Student: The target is a bacterial cysteine methyltransferase and the binder is a nanobody, each numbered sequentially along its own chain.
Target sequence: MIARELILETVMRIPEGRVATYGQVARAAGLPGRARLVGKSLRGLGAESIVPWQRVLGAGGRISIPDAQTARLQRDLLQDEGVRFSGKRVLLAGQLWDEGLDD
Starting nanobody: QVQLVESGGRLVQTGGSLRLSCAASGDTSSVRMLGWFRQAPGKEREFVAAIHGSSGSTYYADSVAGRFTISRDNAKNTVALQMNSLKPEDTAIYYCAAYVRVGGLYIWPYWGQGTQVTVSS

Computed backbone of the complex, before any changes:
């Protein structure tokens, strides 16, 4: 599906140490308003994938993956990159990817 | 460069237990996780389990959850896979692998030679 390919290619462009929201990825992929499709496109990716799915977050920096094991993996991988957390949330200030931001 | 050497694979009966070990050597400073994959005849290699180096968190494929336990001995720089309640479907070559961050990507570039596990009825 071409939309999924656009989304995965967009996620591949998020730099190490930066994060993006699902809505931000959708906008950067040319699919504004399609945040749910971003989540669907990344579903099932894990340690086996070269796509940096761990860099994509819910609103407010929330790790929103329902599978607890995968959510722990996301946190571990982001911490390995030096991404800062406040409690359960990623601090977006200073760590947000600079593409796909709303106007 | 990371070298990985597996040991402990053998023939066991259905319902039995087996412990695999993997020794890591070389420049392990970039290694973020150690883990196990397996490949059965005629099938693609599949993830089995991993342990994260700094957090100690463990991750398991659904097919082995509750039956297999991964652990790490930092003093010996080894990782182990305790396999209980073995089934014929667990028959495979088991590979130890190291997970690193390279060029902004997370990949598994280092693999052992594999150790054969055969589970008979």
């Amino acid at each position: 599906m071409i939309a999924r390919e656009l989304i995965l290619e967009t996620v591949m462009r998020i730099p190490e140490g930066r994060v993006a929201t699902y809505g931000q990825v959708a906008r950067a992929a040319g699919l504004p308003g399609r945040a749910r499709l971003v989540g669907k496109s990344l579903r099932g990716l894990g340690a086996e994938s070269i796509v940096p799915w761990q860099r994509v977050l819910g609103a407010g920096g929330r790790i929103s993956i329902p599978d607890a094991q995968t959510a722990r993996l996301q946190r571990d991988l982001l911490q390995d990159e030096g991404v800062r957390f406040s409690g359960k949330r990623v601090l977006l200030a200073g760590q947000l990817w600079d593409e796909g931001l709303d106007d | 460069q990371v070298q990985l050497v597996e040991s402990g694979g053998r023939l066991v009966q259905t319902g039995g237990s087996l412990r695999l070990s993997c020794a890591a050597s070389g420049d392990t400073s970039s290694v973020r996780m150690l883990g196990w994959f397996r490949q059965a005849p005629g099938k693609e290699r599949e993830f089995v389990a991993a342990i994260h180096g700094s957090s100690g968190s463990t991750y398991y494929a659904d097919s082995v959850a509750g039956r297999f336990t991964i652990s790490r001995d930092n003093a010996k720089n080894t990782v182990a896979l305790q396999m209980n309640s073995l089934k014929p479907e667990d028959t495979a070559i088991y590979y130890c692998a190291a997970y690193v961050r390279v060029g902004g990507l997370y990949i598994w570039p280092y693999w052992g030679q594999g150790t054969q596990v055969t589970v008979s009825s």
Every structure and binding outcome we discuss is computed by a model, not measured. The first candidate is Arg32Lys/Tyr59Asp/Arg101Tyr, one swap in each CDR. Should it go into the affinity-maturation round?

Tutor: No; it is predicted to undermine binding badly, so the starting design stays the current lead. In that design, the binder's Tyr59 lies against the target's Gln69, Arg72 and Leu73 and hydrogen-bonds to Asp76. Arg32 rests on Asp80, and Arg101 forms a salt bridge with Glu16. The model finds no reliable placement for the variant, so its new contacts can't be read. One likely problem is that Asp59 would put a negative charge near the target's Asp76, but the three swaps can't be separated.

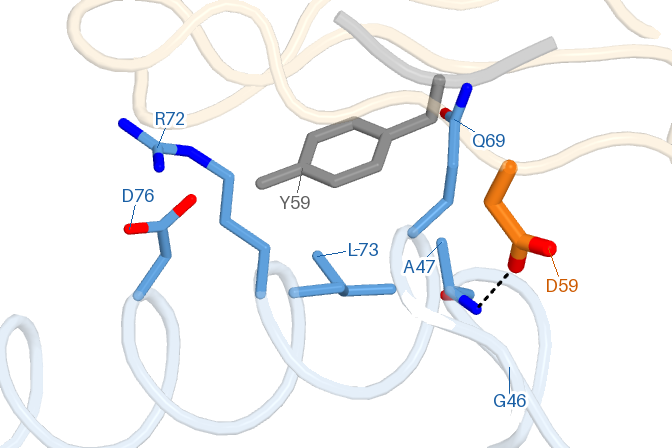
Close-up of Tyr59Asp near the target's Gln69, Arg72, Leu73 and Asp76, with the old side chain gray, the new one orange and target residues blue. Here and below, any dashes link polar atoms that lie close in one sampled model; some don't hold up in repeat predictions, and the text doesn't count them.

Student: Next is Ser55Gly/Gly104Arg, in CDR2 and CDR3. What is the expected binding outcome?

Tutor: Probably diminished binding, so the lead is unchanged. Ser55 hydrogen-bonds to the target's Asp76, and Gly55 has no side chain to do that. Arg104 keeps the backbone hydrogen bond to Arg55 and adds contacts with Arg13 and Pro15. Elsewhere, though, the binder's Arg101 and Tyr106 lose hydrogen bonds to the target's backbone. The new contacts apparently don't make up for the lost ones, and the pair doesn't show which swap costs more.

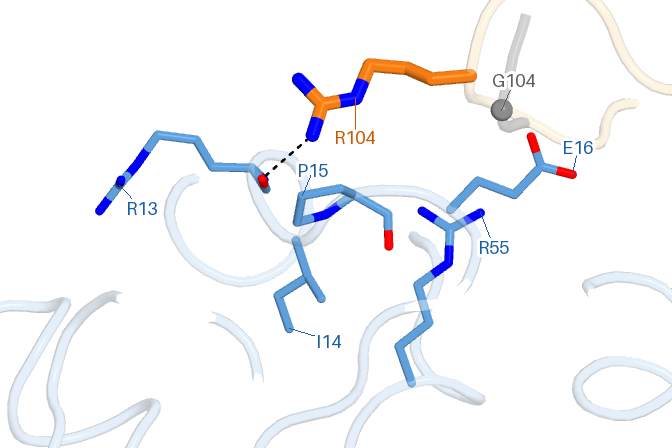
Close-up of Gly104Arg with the target's Arg13, Pro15 and Arg55.

Student: Met33Lys is a single swap in CDR1. Is predicted binding to the target worse or better with it?

Tutor: Much worse, and the current lead stays. Met33 sits against the target's Leu73, one greasy side chain on another. The model can't place the variant with confidence, but a charged lysine is probably a poor partner for leucine. Since nothing else changed, the predicted loss belongs to this swap.

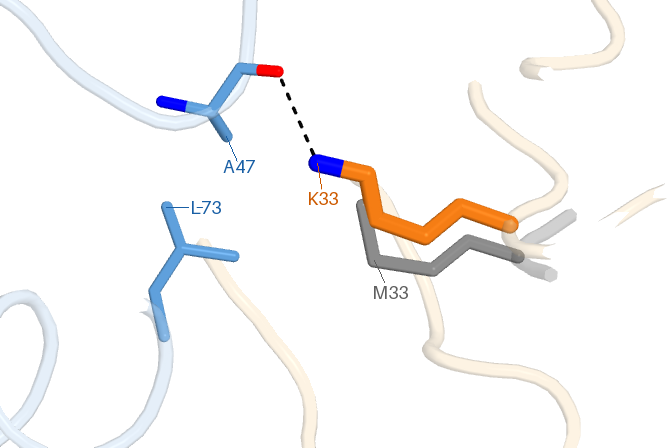
Close-up of Met33Lys beside the target's Ala47 and Leu73.

Student: Does Ser57Thr/Trp108Arg, in CDR2 and CDR3, weaken the interaction between the binder and the target?

Tutor: Yes, the model expects it to weaken the interaction severely, so the lead holds. Ser57 hydrogen-bonds to the target's Asp76, while the Trp108 side chain hydrogen-bonds to the backbone of Ala47. The variant has no trustworthy pose. Threonine keeps serine's hydroxyl, whereas arginine replaces a broad aromatic ring with a flexible charge, so Trp108Arg looks the more disruptive. That is only an inference, because the two were tried together.

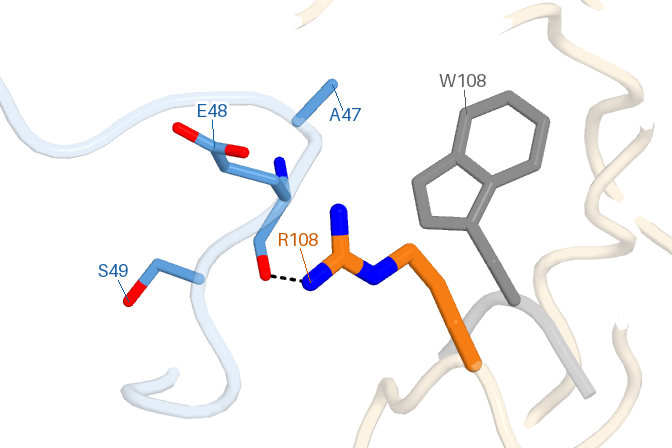
Close-up of Trp108Arg with the target's Ala47, Glu48 and Ser49.

Student: Now Ser54Ala/Ser57Asn in CDR2, with Tyr106Phe in CDR3. What's the binding verdict?

Tutor: Favorable: stronger predicted binding, and this becomes the current lead. Asn57 keeps the hydrogen bond to the target's Asp76. Phe106 gives up tyrosine's hydrogen bond to the backbone of Leu77 and its contact with Gln54, but still covers Leu77, Asp80 and Glu81. Ser54 only grazed Asp80, and Ala54 doesn't reach the target. Perhaps the ring at 106 matters more than its hydroxyl, though the credit can't be divided among three swaps.

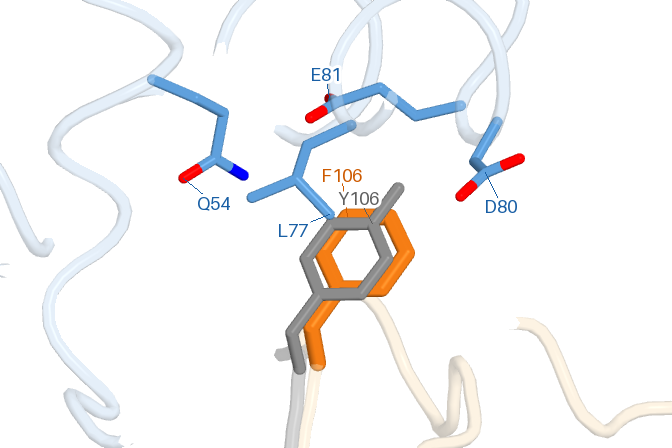
Close-up of Tyr106Phe with the target's Gln54, Leu77, Asp80 and Glu81.

Student: On that lead, should Tyr99Leu/Ile107Thr, both in CDR3, go into the next round?

Tutor: Yes; it seems to boost predicted binding by a large margin, and it is the new lead. The contacts don't explain a gain that size. Tyr99 lay against the target's Leu77, while Leu99 only brushes Ala47 and Leu77. Thr107 stays against Ile50, as isoleucine did. The binder's Leu105 also picks up Pro52. The credit belongs to the pair.

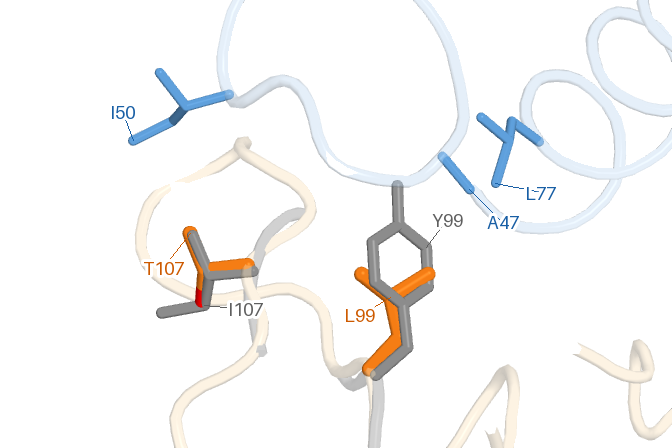
Close-up of Tyr99Leu/Ile107Thr with the target's Ala47, Ile50 and Leu77.

Student: What is the expected outcome of His52Gly/Asn57Gln in CDR2 plus Thr107Phe in CDR3?

Tutor: Probably much diminished binding; the lead stays. His52 touches the target's Asp76 and Asp80 and hydrogen-bonds to Asp80, and Asn57 hydrogen-bonds to Asp76. The variant's pose is too uncertain to read. Glycine has no side chain to replace histidine's contacts, which may be part of the trouble, but the trio leaves each swap's share unknown.

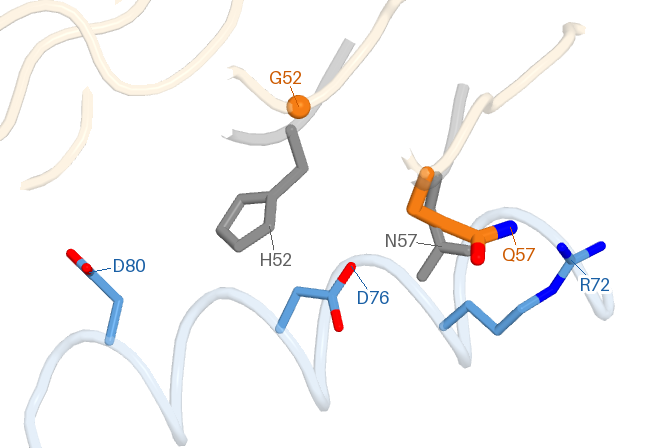
Close-up of His52Gly/Asn57Gln with the target's Arg72, Asp76 and Asp80.

Student: His52Lys/Asn57Val/Gly104Lys puts lysines near those aspartates. Is predicted binding worse or better?

Tutor: Far worse, so the lead is kept. A lysine at 52 might seem to suit Asp76 and Asp80, yet any such attraction doesn't rescue this combination. Val57 can't make asparagine's side-chain hydrogen bond to Asp76, a plausible part of the loss. Gly104 contributes a backbone hydrogen bond to the target's Arg55. Again there is no dependable pose, and no way to single out one swap.

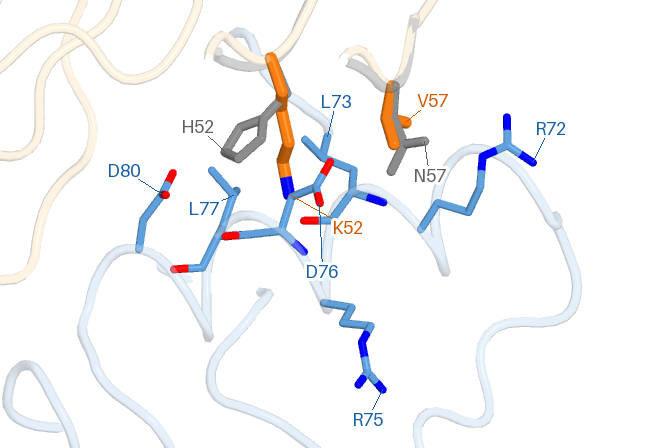
His52Lys/Asn57Val laid onto the earlier design's pose, near the target's Arg72, Asp76 and Asp80.

Student: Does Gly104Phe/Phe106Leu/Trp108Arg, all in CDR3, weaken the interaction?

Tutor: Yes, by a wide margin in the model, and the lead doesn't change. None of the three new side chains holds a steady contact with the target. Gone are the backbone bond from 104 to Arg55, Phe106's cover over Gln54, Leu77 and Asp80, and Trp108's contacts with Ala47. Losing two aromatic rings probably hurts, but the swaps can't be ranked.

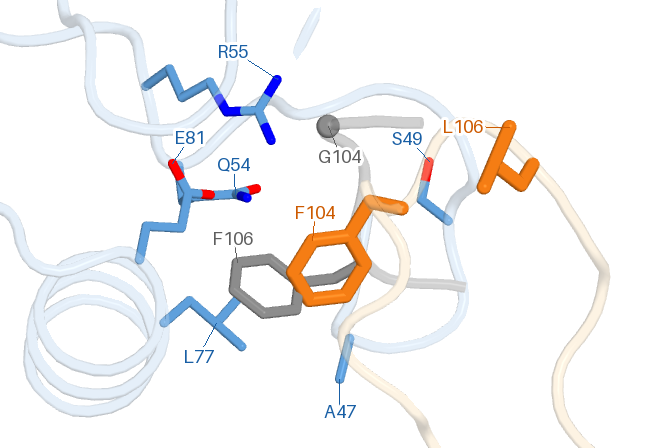
Gly104Phe/Phe106Leu, with the old binder laid onto the new pose, near the target's Gln54, Arg55 and Leu77.

Student: What's the verdict on Arg32Lys/Phe106Ile, in CDR1 and CDR3?

Tutor: Unfavorable: weaker predicted binding, with the lead retained. Lys32 still rests on the target's Asp80, but Ile106 reaches only Gln54, losing Leu77 and Asp80. The binder's Arg101 also loses its contacts with Glu16 and Asp80. Isoleucine is smaller than phenylalanine and probably covers this patch less well, though Arg32Lys may contribute.

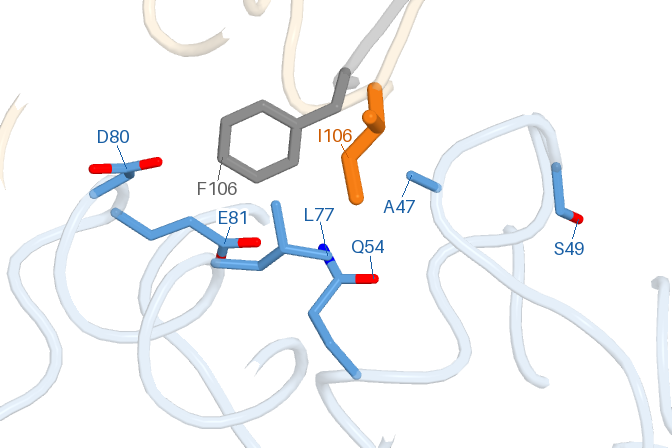
Close-up of Phe106Ile with the target's Gln54, Leu77, Asp80 and Glu81.

Student: Should Val102Leu, alone in CDR3, go forward?

Tutor: Optional; predicted binding seems unaffected, so the lead stays as it is. Neither valine nor leucine makes a steady contact with the target, which probably explains why the extra bulk changes little.

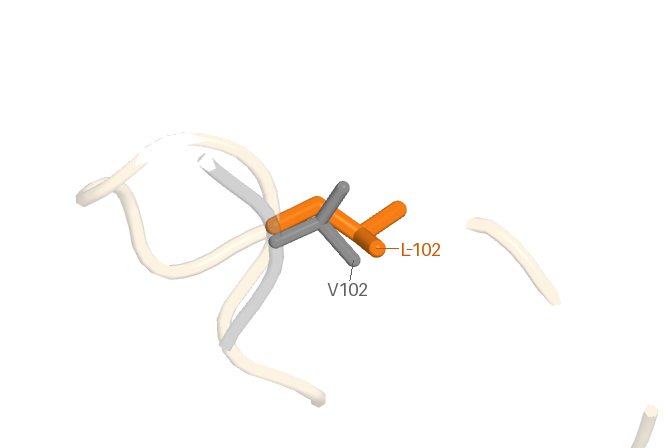
Close-up of Val102Leu, with no target residue close enough to be drawn.

Student: Arg101Leu, also in CDR3, removes a charge that pairs with the target's Glu16. What outcome is expected?

Tutor: Probably improved binding, and it becomes the current lead. Leu101 loses the salt bridge with Glu16 and the hydrogen bond to the backbone of Asp80, but stays against Glu16 and Glu81. A likely reason is that arginine pays more to shed its water than those polar contacts return. As a single swap, it earns the predicted gain itself.

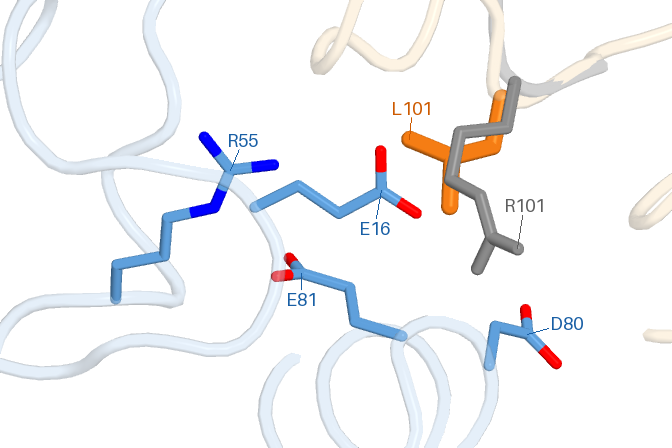
Close-up of Arg101Leu with the target's Glu16, Asp80 and Glu81.

Student: Then take Val31Ile in CDR1 with Leu101Arg/Thr107Ile in CDR3, which puts two earlier residues back. Better or worse?

Tutor: Worse, by prediction, so Leu101 and Thr107 stay in the lead. Arg101 recovers its salt bridge and backbone hydrogen bond, yet the candidate still falls behind. That fits the idea that the charge costs more than it earns. Residue 31 makes no steady contact either way, and Ile107 touches the target's Ile50 just as threonine does. The trio can't prove which swap is responsible.

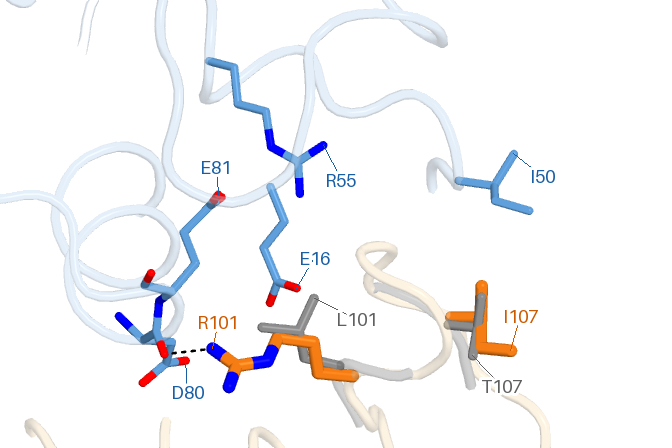
Close-up of Leu101Arg/Thr107Ile with the target's Glu16, Ile50, Asp80 and Glu81.

Student: Does Tyr59Asp/Leu105Gln, in CDR2 and CDR3, weaken the interaction?

Tutor: Yes, drastically in the model; the lead is unchanged. Tyr59 now also hydrogen-bonds to the backbone of the target's Arg72 and Leu73, besides bonding to Asp76. Leu105 nestles among Met12, Ile50 and Pro52. The variant's pose is unreliable, but an acid facing Asp76 and a polar side chain in a greasy pocket both look unsuitable. Their shares remain unknown.

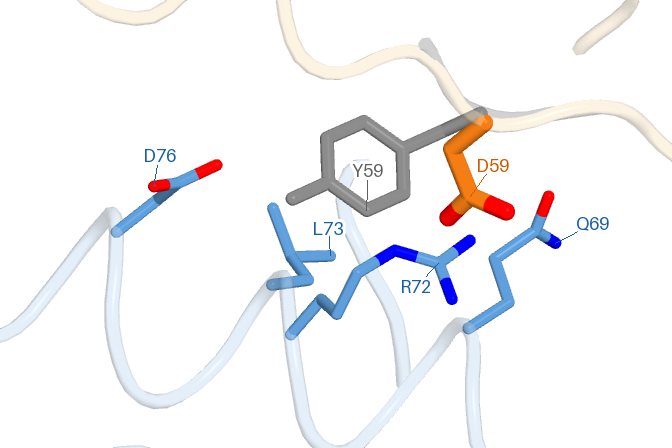
Tyr59Asp laid onto the earlier design's pose, near the target's Gln69, Arg72, Leu73 and Asp76.

Student: What about an uncharged replacement there: Tyr59Asn, with Gly104Lys in CDR3? What's the verdict?

Tutor: Unfavorable: much weaker predicted binding, and the lead remains. Asn59 touches only the target's Leu73, losing Gln69, Arg72 and every hydrogen bond tyrosine made. Lys104 keeps the backbone bond to Arg55. Asparagine is probably too small to replace the tyrosine, although Gly104Lys could also be harmful.

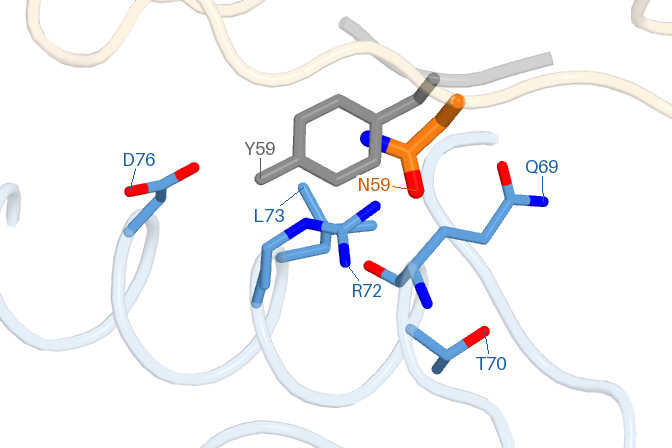
Close-up of Tyr59Asn with the target's Gln69, Arg72, Leu73 and Asp76.

Student: Should the CDR2 set His52Asn/Asn57Lys/Thr58Val go into the round?

Tutor: No; it is predicted to undermine binding severely, so the lead stands. His52 and Asn57 hold the target's Asp80 and Asp76, while Thr58 just skims Gln69 and Arg72. The pose can't be trusted, and the old contacts don't say why Lys57, whose charge should suit Asp76, fails to help. The shorter Asn52 may lose some of histidine's reach.

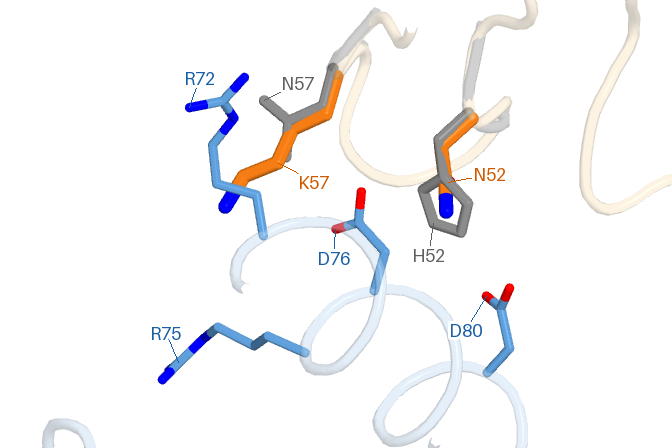
His52Asn/Asn57Lys laid onto the earlier design's pose, near the target's Arg72, Asp76 and Asp80.

Student: What is the expected outcome of Leu101Lys/Gly104Arg in CDR3?

Tutor: Probably diminished binding; the lead keeps its place. Lys101 gains a salt bridge with the target's Glu16 but loses Glu81. Arg104 hydrogen-bonds to the backbone of Met12 and keeps its own backbone bond to Arg55, but it brings a like charge close to that arginine. That repulsion may contribute, though the pair doesn't isolate it.

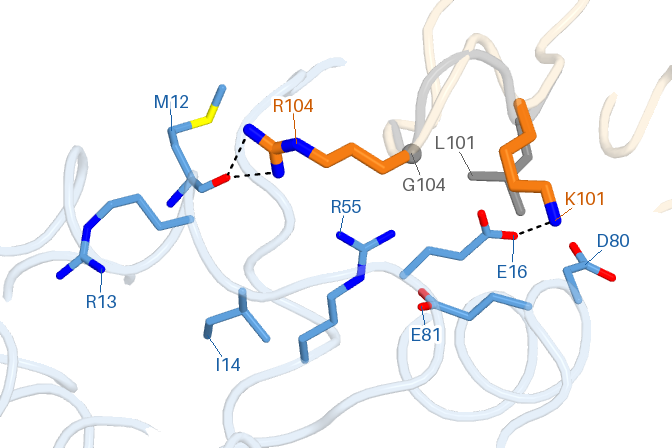
Close-up of Leu101Lys/Gly104Arg with the target's Met12, Glu16, Arg55 and Glu81.

Student: And Leu105Phe, alone in CDR3: is predicted binding worse or better?

Tutor: Neither; it is essentially unchanged, and the lead stays. Phe105 touches the same target residues as leucine: Met12, Ile50 and Pro52. Both side chains are hydrophobic, which is probably what this spot needs.

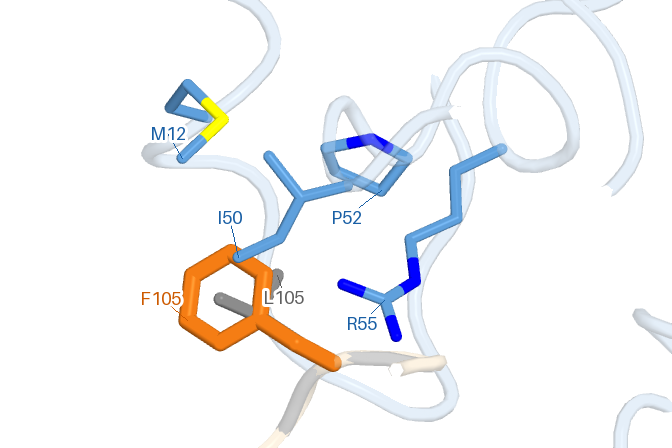
Close-up of Leu105Phe with the target's Met12, Ile50 and Pro52.

Student: So which design finishes as the overall best?

Tutor: The lead that Arg101Leu produced. It carries Ser54Ala, Ser57Asn, Tyr99Leu, Arg101Leu, Tyr106Phe and Ile107Thr, and is predicted to bind far better than the starting design.
Final nanobody: QVQLVESGGRLVQTGGSLRLSCAASGDTSSVRMLGWFRQAPGKEREFVAAIHGASGNTYYADSVAGRFTISRDNAKNTVALQMNSLKPEDTAIYYCAALVLVGGLFTWPYWGQGTQVTVSS

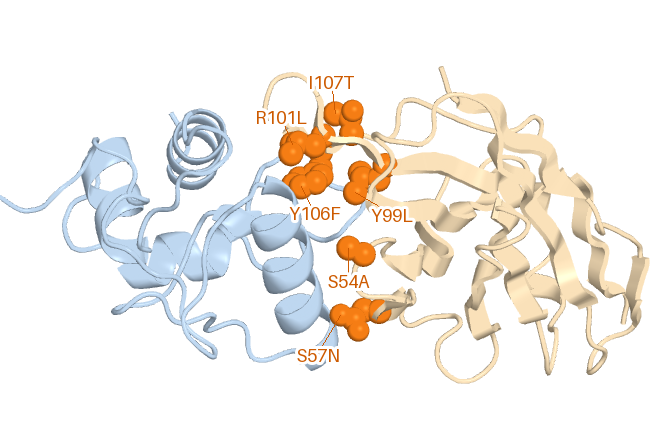
The whole final complex, with the target pale blue, the binder pale orange and the side chains that differ from the start shown as orange spheres.

Student: What does this target want from a binder?

Tutor: The predictions favor hydrophobic and aromatic cover, with a few well-placed polar contacts. Met33 should stay greasy against the target's Leu73; lysine there fails on its own. Position 105 wants a hydrophobic side chain for Met12, Ile50 and Pro52, and leucine and phenylalanine serve equally well. Position 101 favors leucine over arginine beside Glu16 and Glu81, so a visible salt bridge is no guarantee of a gain.

Other lessons are less certain because swaps came together. Tyr59 looks central, with its ring across Gln69, Arg72 and Leu73 and its hydrogen bond to Asp76; every candidate that replaced it fell far behind. An aromatic at 106 and tryptophan at 108 also look worth keeping. Near Asp76 and Asp80, the predictions favor His52, Ser55 and a serine or asparagine at 57, and adding lysine there didn't help. Gly104 is best left small, since every candidate with a larger residue there lost ground. Leu99 and Thr107 arrived together with a large gain that the contacts don't explain, so keep them as a pair. Position 102 appears free to vary.

Above all, avoid an acid facing Asp76, a charge against Leu73, and judging a swap by its count of polar contacts.